# Editing a minibinder against holo-[acyl-carrier-protein] synthase

The target is holo-[acyl-carrier-protein] synthase: MAGFDGQFSVGIDIEDIGRFKKLNLKEDKVFLNKVFTKKELKYSFSKKNFGQHLAVRYVAKEAVVKALGNKKIAYNKIEIVNDKSGRPGAVIANKRFKDINIKISLSHCSDKAVAMALLI

The starting binder is: SDEEFAALIALIRSMPKDVIREALRDFAKQVKGKSEAERRRLLRTTAEELQRLGQGVVEQIAGGRGDYTFDLDQDAFIDDAIAWADRN

A model of the two together, with the target as the first chain:
Amino acid sequence: MAGFDGQFSVGIDIEDIGRFKKLNLKEDKVFLNKVFTKKELKYSFSKKNFGQHLAVRYVAKEAVVKALGNKKIAYNKIEIVNDKSGRPGAVIANKRFKDINIKISLSHCSDKAVAMALLI
Amino acid sequence: SDEEFAALIALIRSMPKDVIREALRDFAKQVKGKSEAERRRLLRTTAEELQRLGQGVVEQIAGGRGDYTFDLDQDAFIDDAIAWADRN
Repeated sequence: MAGFDGQFSVGIDIEDIGRFKKLNLKEDKVFLNKVFTKKELKYSFSKKNFGQHLAVRYVAKEAVVKALGNKKIAYNKIEIVNDKSGRPGAVIANKRFKDINIKISLSHCSDKAVAMALLI
Repeated sequence: SDEEFAALIALIRSMPKDVIREALRDFAKQVKGKSEAERRRLLRTTAEELQRLGQGVVEQIAGGRGDYTFDLDQDAFIDDAIAWADRN
């Protein structure tokens, strides 16, 4: 069965956006490729406020990992995507978790990003 | 700032409802055939987990300053979730 016995697994995380405003695609290449997918980097760095876009994706991955019980998964194997209506979601490139339906919610203020993940 | 902090706290307090409601369609399929009493019991477990996690986030934001609490009205959450699922 796909990991739920009629209940939700939940994760929540918060992160400072300032950590991500200082990142440079060229100088921080190793870290960025370790944490983010190529699609996430392309999208985030296409925006003037790329630090915020990186931060919300990072905190979303943290929330997903917490909802999975802090299992070790490479963060670049968790991709934050938008559905057809523009609503955020997550996909895990790992056979063990392929059947898990992931719902996420993202928010931020000027200096903090927060995410919640719900696994069905 | 205090205004941004208060807004973030309010947003965190609203997130569990929004996330749960988005997932209720899938949840209803998974608990098909279970009694209302069993569905309420399962939702209580989820509400307790959400309460604990939300409090952890609020404490992290507070940084040990002041007594900010995340209070999920668990009974209201469960009532709303069941009513929404029954309509949809």

All structures and outcomes here are computed predictions, untested by experiment.

## The binder's first helix

Q: Does predicted binding go down after F27W+Q30R?

A: No, it stays about level. These helix 1 edits enlarge an aromatic ring and add a positive charge, but neither version of the binder can be placed reliably on the target. The starting design remains the template, the best design so far and the basis for the next step.

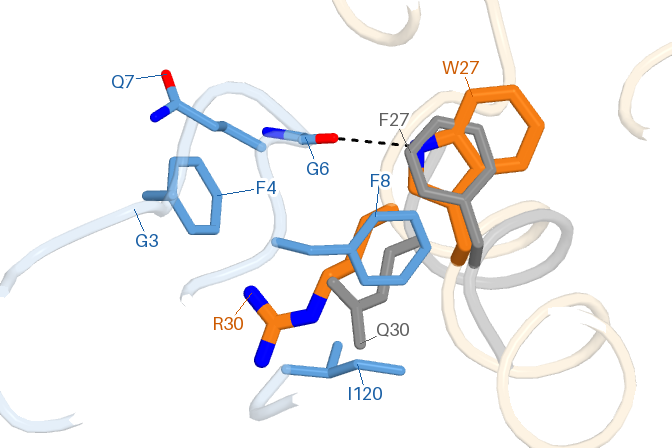
F27W+Q30R near target F4, F8 and I120, with old side chains gray, new ones orange and target residues blue. In every panel, a dashed line is a polar contact in that particular model; the discussion ignores those that don't recur across predictions.

Q: Does L11Y+E22A show enhanced predicted affinity over the template?

A: No, it is diminished, and both edits are dropped. Helix 1 gains a bulky ring and loses an acid, but there is no dependable pose to explain the decline.

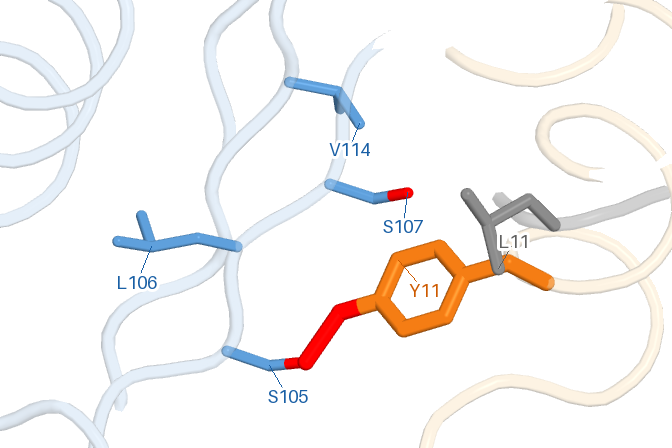
L11Y beside target S105, L106, S107 and V114.

Q: Is E4I+V19D expected to increase affinity?

A: No, a decrease is expected, so the template stands. The pair removes one negative charge from helix 1 and puts another where a hydrophobic valine was. The placement is again too uncertain to show why this hurts.

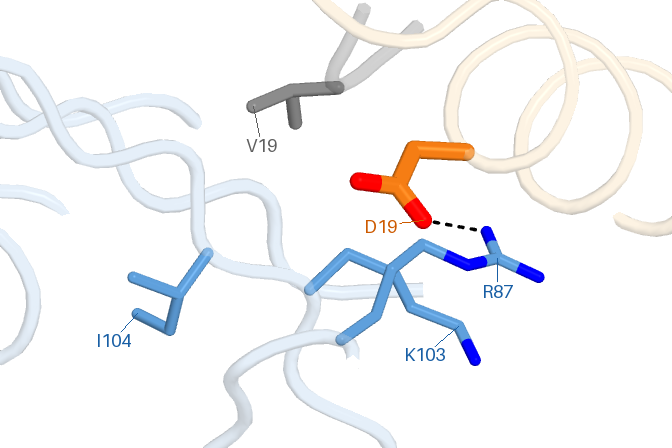
V19D near target R87, K103 and I104, with the old binder laid onto the new pose.

Q: Does E4K+A23L compromise predicted recognition of the target?

A: Yes, recognition suffers, and neither edit is kept. Reversing a charge and enlarging an alanine in helix 1 still leaves no trustworthy contacts to interpret.

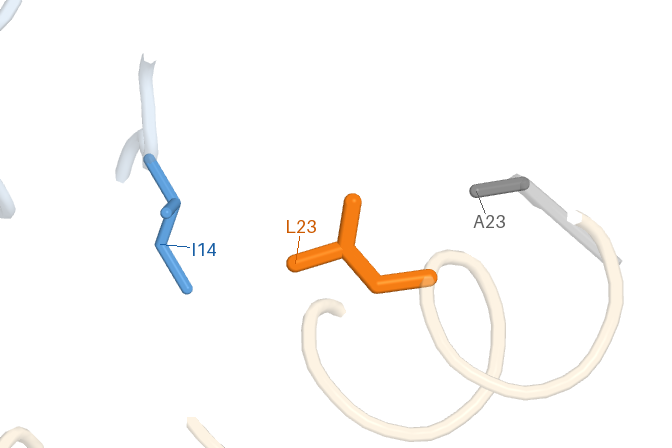
A23L near target I14, with the old binder laid onto the new pose.

Q: Could E4N+E22A give the binder a tighter hold?

A: Yes, a tighter hold is predicted, and this becomes the template. A defined pose emerges: binder N4 rests against target C109 and hydrogen-bonds to target S110, while binder A22 meets target K103. A neutral amide is a natural partner for a serine hydroxyl, and alanine may fit along lysine's hydrocarbon stem. E22A also appeared in a losing pair, so it does not guarantee a gain.

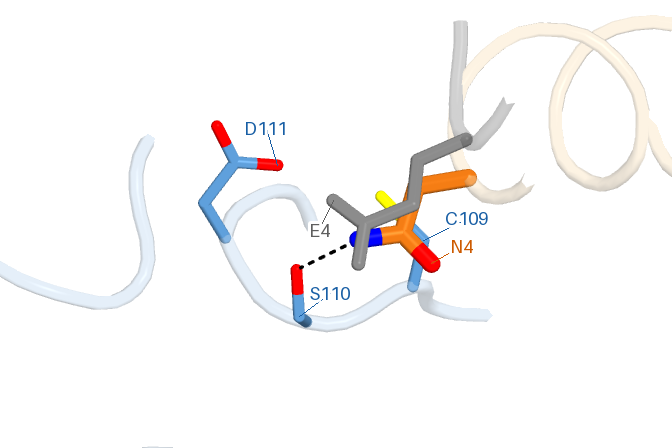
E4N beside target C109, S110 and D111.

## The middle of the target's sheet

Q: Does predicted binding go down after M15Q+E49Q?

A: Yes, sharply, and the pair is discarded. In the template, M15 on helix 1 lies across target S105, V114, A115 and M116, whereas E49 on helix 2 only grazes target V10. After the edits, the pose becomes uncertain. A polar amide probably suits that largely hydrophobic patch less well than methionine.

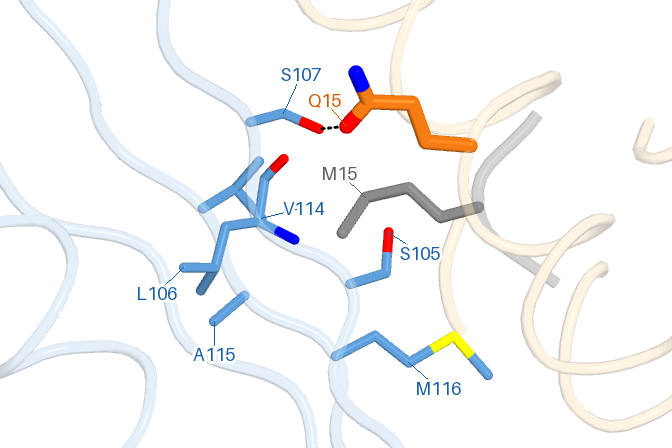
M15Q among target S105, V114, A115 and M116.

Q: Does I12V+M15Q show enhanced predicted affinity?

A: No, it is greatly diminished, and the template stays. Binder I12, which touched target V114, is shortened, binder M15 again turns polar, and the pose is again unreliable. M15Q is the common suspect in these two steps, although it is never tested alone.

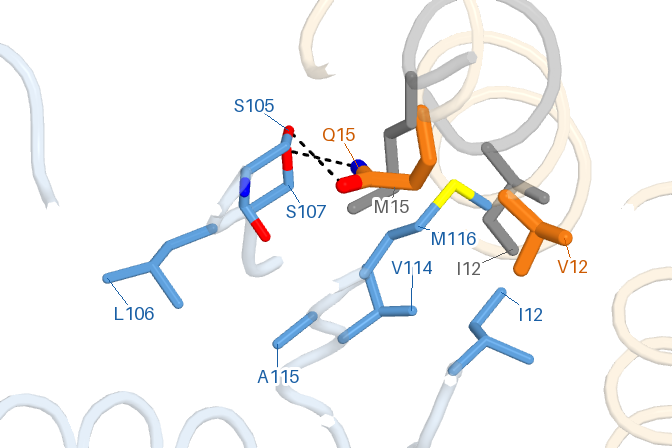
I12V+M15Q near target I12, S105, V114 and M116.

Q: Is G54M+I61V expected to increase affinity?

A: Yes, a large increase is expected, and both helix 2 edits join the template. Binder G54 scarcely reached target I12, but methionine extends to target M116, plausibly covering hydrophobic surface that glycine cannot. Binder I61 sat against target I14, which the shorter valine only brushes.

The pose also shifts. Binder L50 gains target F8 and L118, binder I20 and F27 leave target F8, and binder D26 leaves target I120. The benefit could come from either edit or from this rearrangement as a whole.

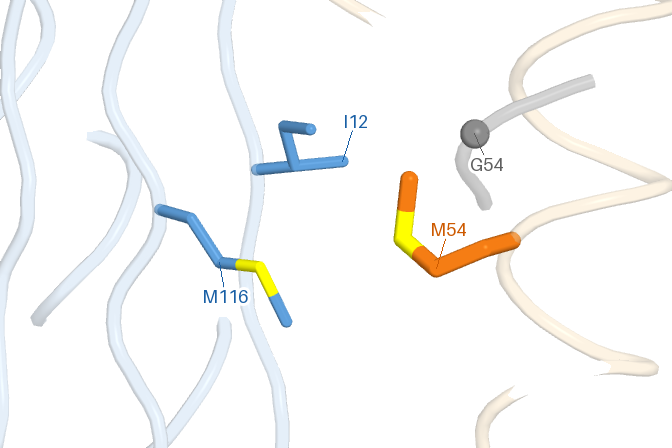
G54M beside target I12 and M116.

Q: Does P16A+T46S compromise predicted recognition?

A: No, it improves greatly, and both edits are carried forward. Binder position 16 touches target M116 before and after, but alanine restores the backbone NH that proline lacks, which may steady helix 1. On helix 2, T46 skimmed target F8 and I120, while S46 skims target F4 and F8.

Elsewhere, binder L8 reaches target I14, binder M15 reaches target S107, and binder D18 forms a salt bridge with target R87. Helix 1 seems better seated, though neither edit can claim that alone.

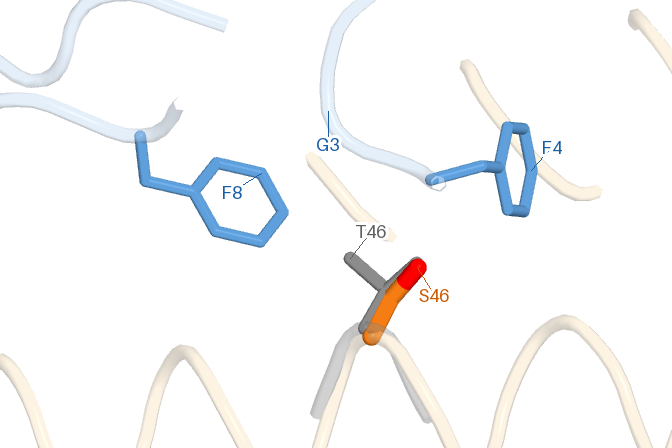
T46S near target G3, F4 and F8, with the old binder laid onto the new pose.

## Around target F8 and L118

Q: Could L50F+L53F give the binder a tighter hold?

A: No, the predicted hold is much looser, so the helix 2 leucines stay. Binder F50 keeps target F8 and L118 and adds I120. Binder F53 keeps target F8 and V10 and adds S9 and L118, and binder M54 also reaches target L118.

Across on helix 1, L8 loses target I14, binder L11 and M15 lose target S107, and binder R25 approaches the similarly charged target R87. The larger rings may gain local contact at the cost of levering the other helix out of place.

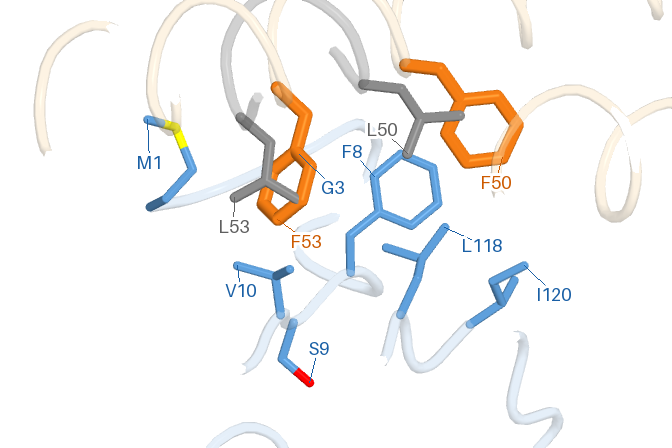
L50F+L53F against target F8, S9, V10, L118 and I120.

Q: Does predicted binding go down after V19A+A23D?

A: Yes, steeply, and both edits are dropped. In the template's helix 1, V19 nestles among target K103, I104, S105 and L118, and binder A23 touches target I120. The variant docks differently, with both edited residues against target I14. Binder D23 forms a salt bridge with target K112 but also sits near the acidic target D16. Shrinking one nonpolar side chain and charging another probably makes the original site less attractive.

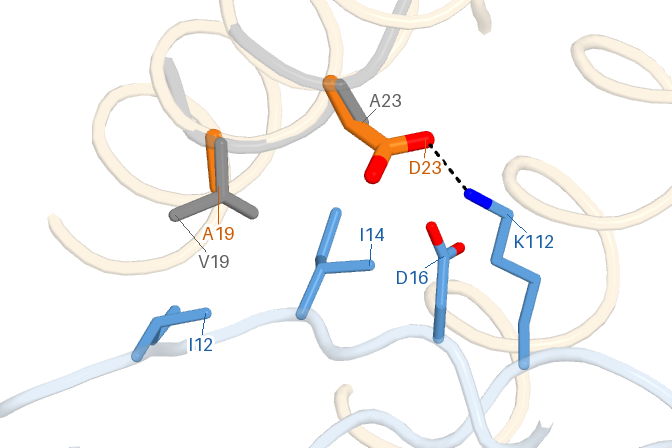
V19A+A23D near target I14, D16 and K112, with the old binder laid onto the new pose.

Q: Does S46T+E49A show enhanced predicted affinity over the template?

A: No, it is much diminished, and the pair is set aside. On helix 2, threonine presses against target F8, which serine only skimmed, and alanine keeps glutamate's contact with the same ring. Binder D26 stops resting on target K103. These modest changes do not readily explain so large a loss.

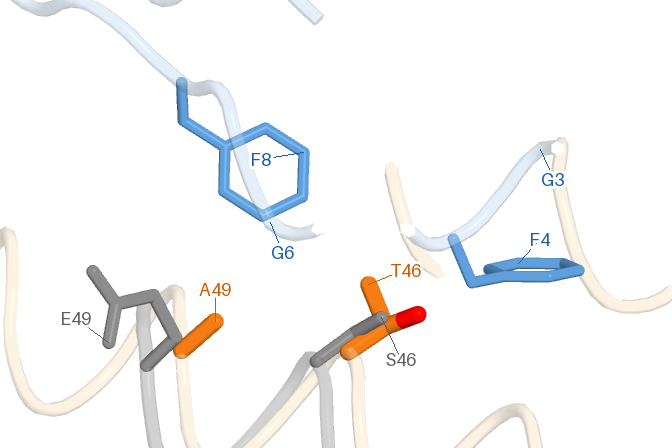
S46T+E49A beside target G3, F4, G6 and F8.

## The strand bearing target V10 and I12

Q: Is I12L+V31W expected to increase affinity?

A: No, a large decrease is expected, and the template is unchanged. Binder I12 sits against the target's own I12, whereas leucine only grazes that residue and target V114. Further along helix 1, V31 touches target M1, but tryptophan finds no steady partner.

Binder L8 moves from target I14 to C109, and binder M15 and A16 lose target L106 and M116, respectively. Binder V19 picks up target M116, and binder I20 picks up target F8. Both replacements are hydrophobic, which suggests that shape matters here too.

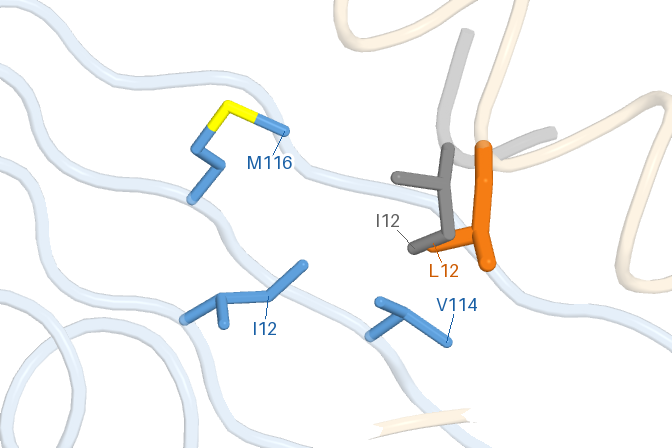
I12L near target I12, V114 and M116.

Q: Does I12S+L53R compromise predicted recognition?

A: Yes, severely, so neither edit survives. Binder S12 makes only glancing contact with target I12 and M116. Binder R53 retains target V10 but trades leucine's packing against target F8 for a hydrogen bond to its backbone. Binder V57 gains target I12, while binder M15 loses target S107 and binder D26 slips off target K103. The hydrogen bond apparently cannot repay the lost hydrophobic packing.

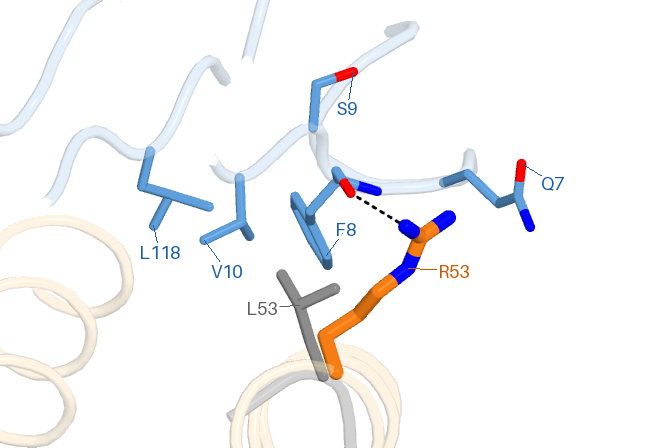
L53R beside target F8, S9, V10 and L118.

## Target R87 and K103

Q: Could A16Q+A22I give the binder a tighter hold?

A: No, a far looser hold is predicted, and helix 1 keeps both alanines. Binder position 16 still meets target M116, and binder position 22 still meets target R87 and K103. Binder S46 and V57 settle against target F8 and I12, respectively, but binder L11 loses target V114 and binder D26 loses its packing with target K103. The bigger side chains find no new partners and may prop the helix away from the sheet.

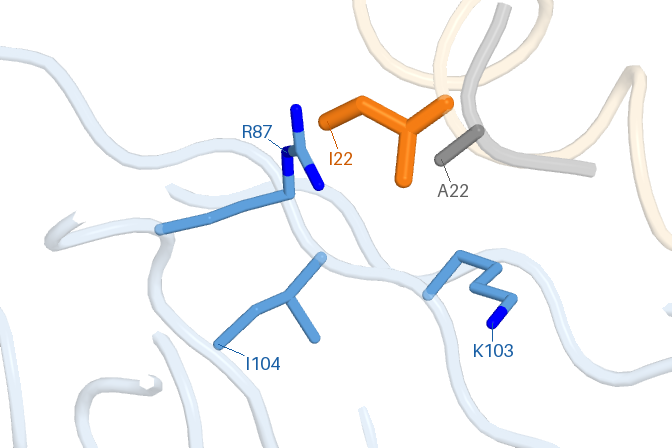
A22I beside target R87, K103 and I104.

Q: Does predicted binding go down after D18H+L50P?

A: Yes, by a wide margin, and the template stands. Binder H18 still touches target S105 but loses aspartate's hydrogen bond to it and the salt bridge to target R87. Binder P50 keeps target F8 and loses target L118. Binder L53 and V57 gain target S9 and I12, respectively, while binder D26 comes off target K103. The missing charge pair, a proline distorting helix 2, or both could be responsible.

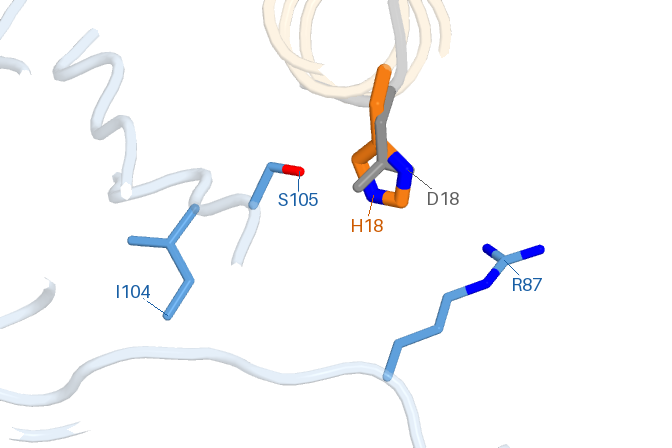
D18H beside target R87, I104 and S105.

## The target's N-terminal loop

Q: Does Q30E+E49A show enhanced predicted affinity?

A: No, it is comparable, so the edits are not adopted. Binder Q30 brushed target M1 and F4, and glutamate brushes only F4. Binder A49 keeps target F8 and adds target G6. Binder F27 now touches target G3, and binder S46 hydrogen-bonds to that glycine's backbone.

Binder D26 again loses its packing against target K103, so that change alone is unlikely to explain the earlier declines. E49A is also tolerated here, which points to S46T as the likelier problem in S46T+E49A.

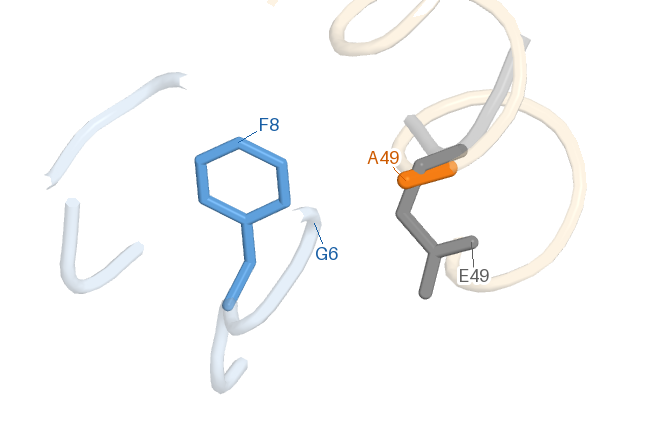
E49A beside target G6 and F8.

## The whole interface

The best design carries E4N+P16A+E22A+T46S+G54M+I61V. It has a confidently modelled interface and is predicted to bind far better than the starting binder.

Its sequence is: SDENFAALIALIRSMAKDVIRAALRDFAKQVKGKSEAERRRLLRTSAEELQRLMQGVVEQVAGGRGDYTFDLDQDAFIDDAIAWADRN

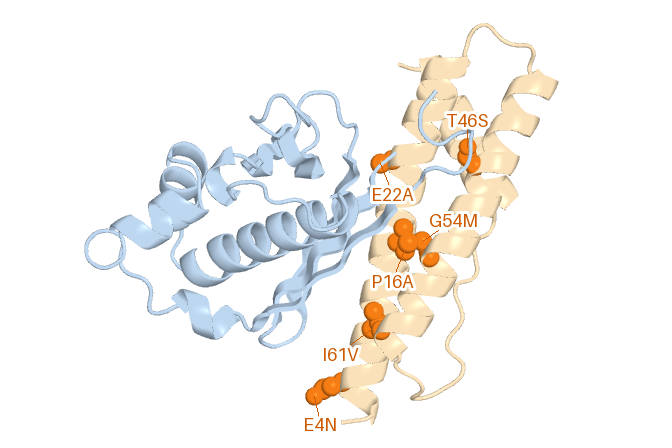
The final complex, with the target pale blue, the binder pale orange and side chains that differ from the start as orange spheres.

The predictions favor two helices laying aliphatic side chains across the target's sheet. On helix 1, M15 spans target S105 to S107 and V114 to M116, supported by binder L8, L11, I12 and V19. On helix 2, L50, L53, M54 and V57 cover the patch formed by target F8, V10, M116 and L118. Acidic side chains suit the basic rim, where binder D18 pairs with target R87 and binder D26 with target K103.

Small residues are favored at binder positions 16, 22, 23 and 46, while positions 30 and 49 appear more forgiving. Because the edits came in pairs, these preferences remain inferences. They argue against polar replacements in the hydrophobic core, aromatic rings in place of the helix 2 leucines, proline within either helix, and giving up the acid that faces target R87.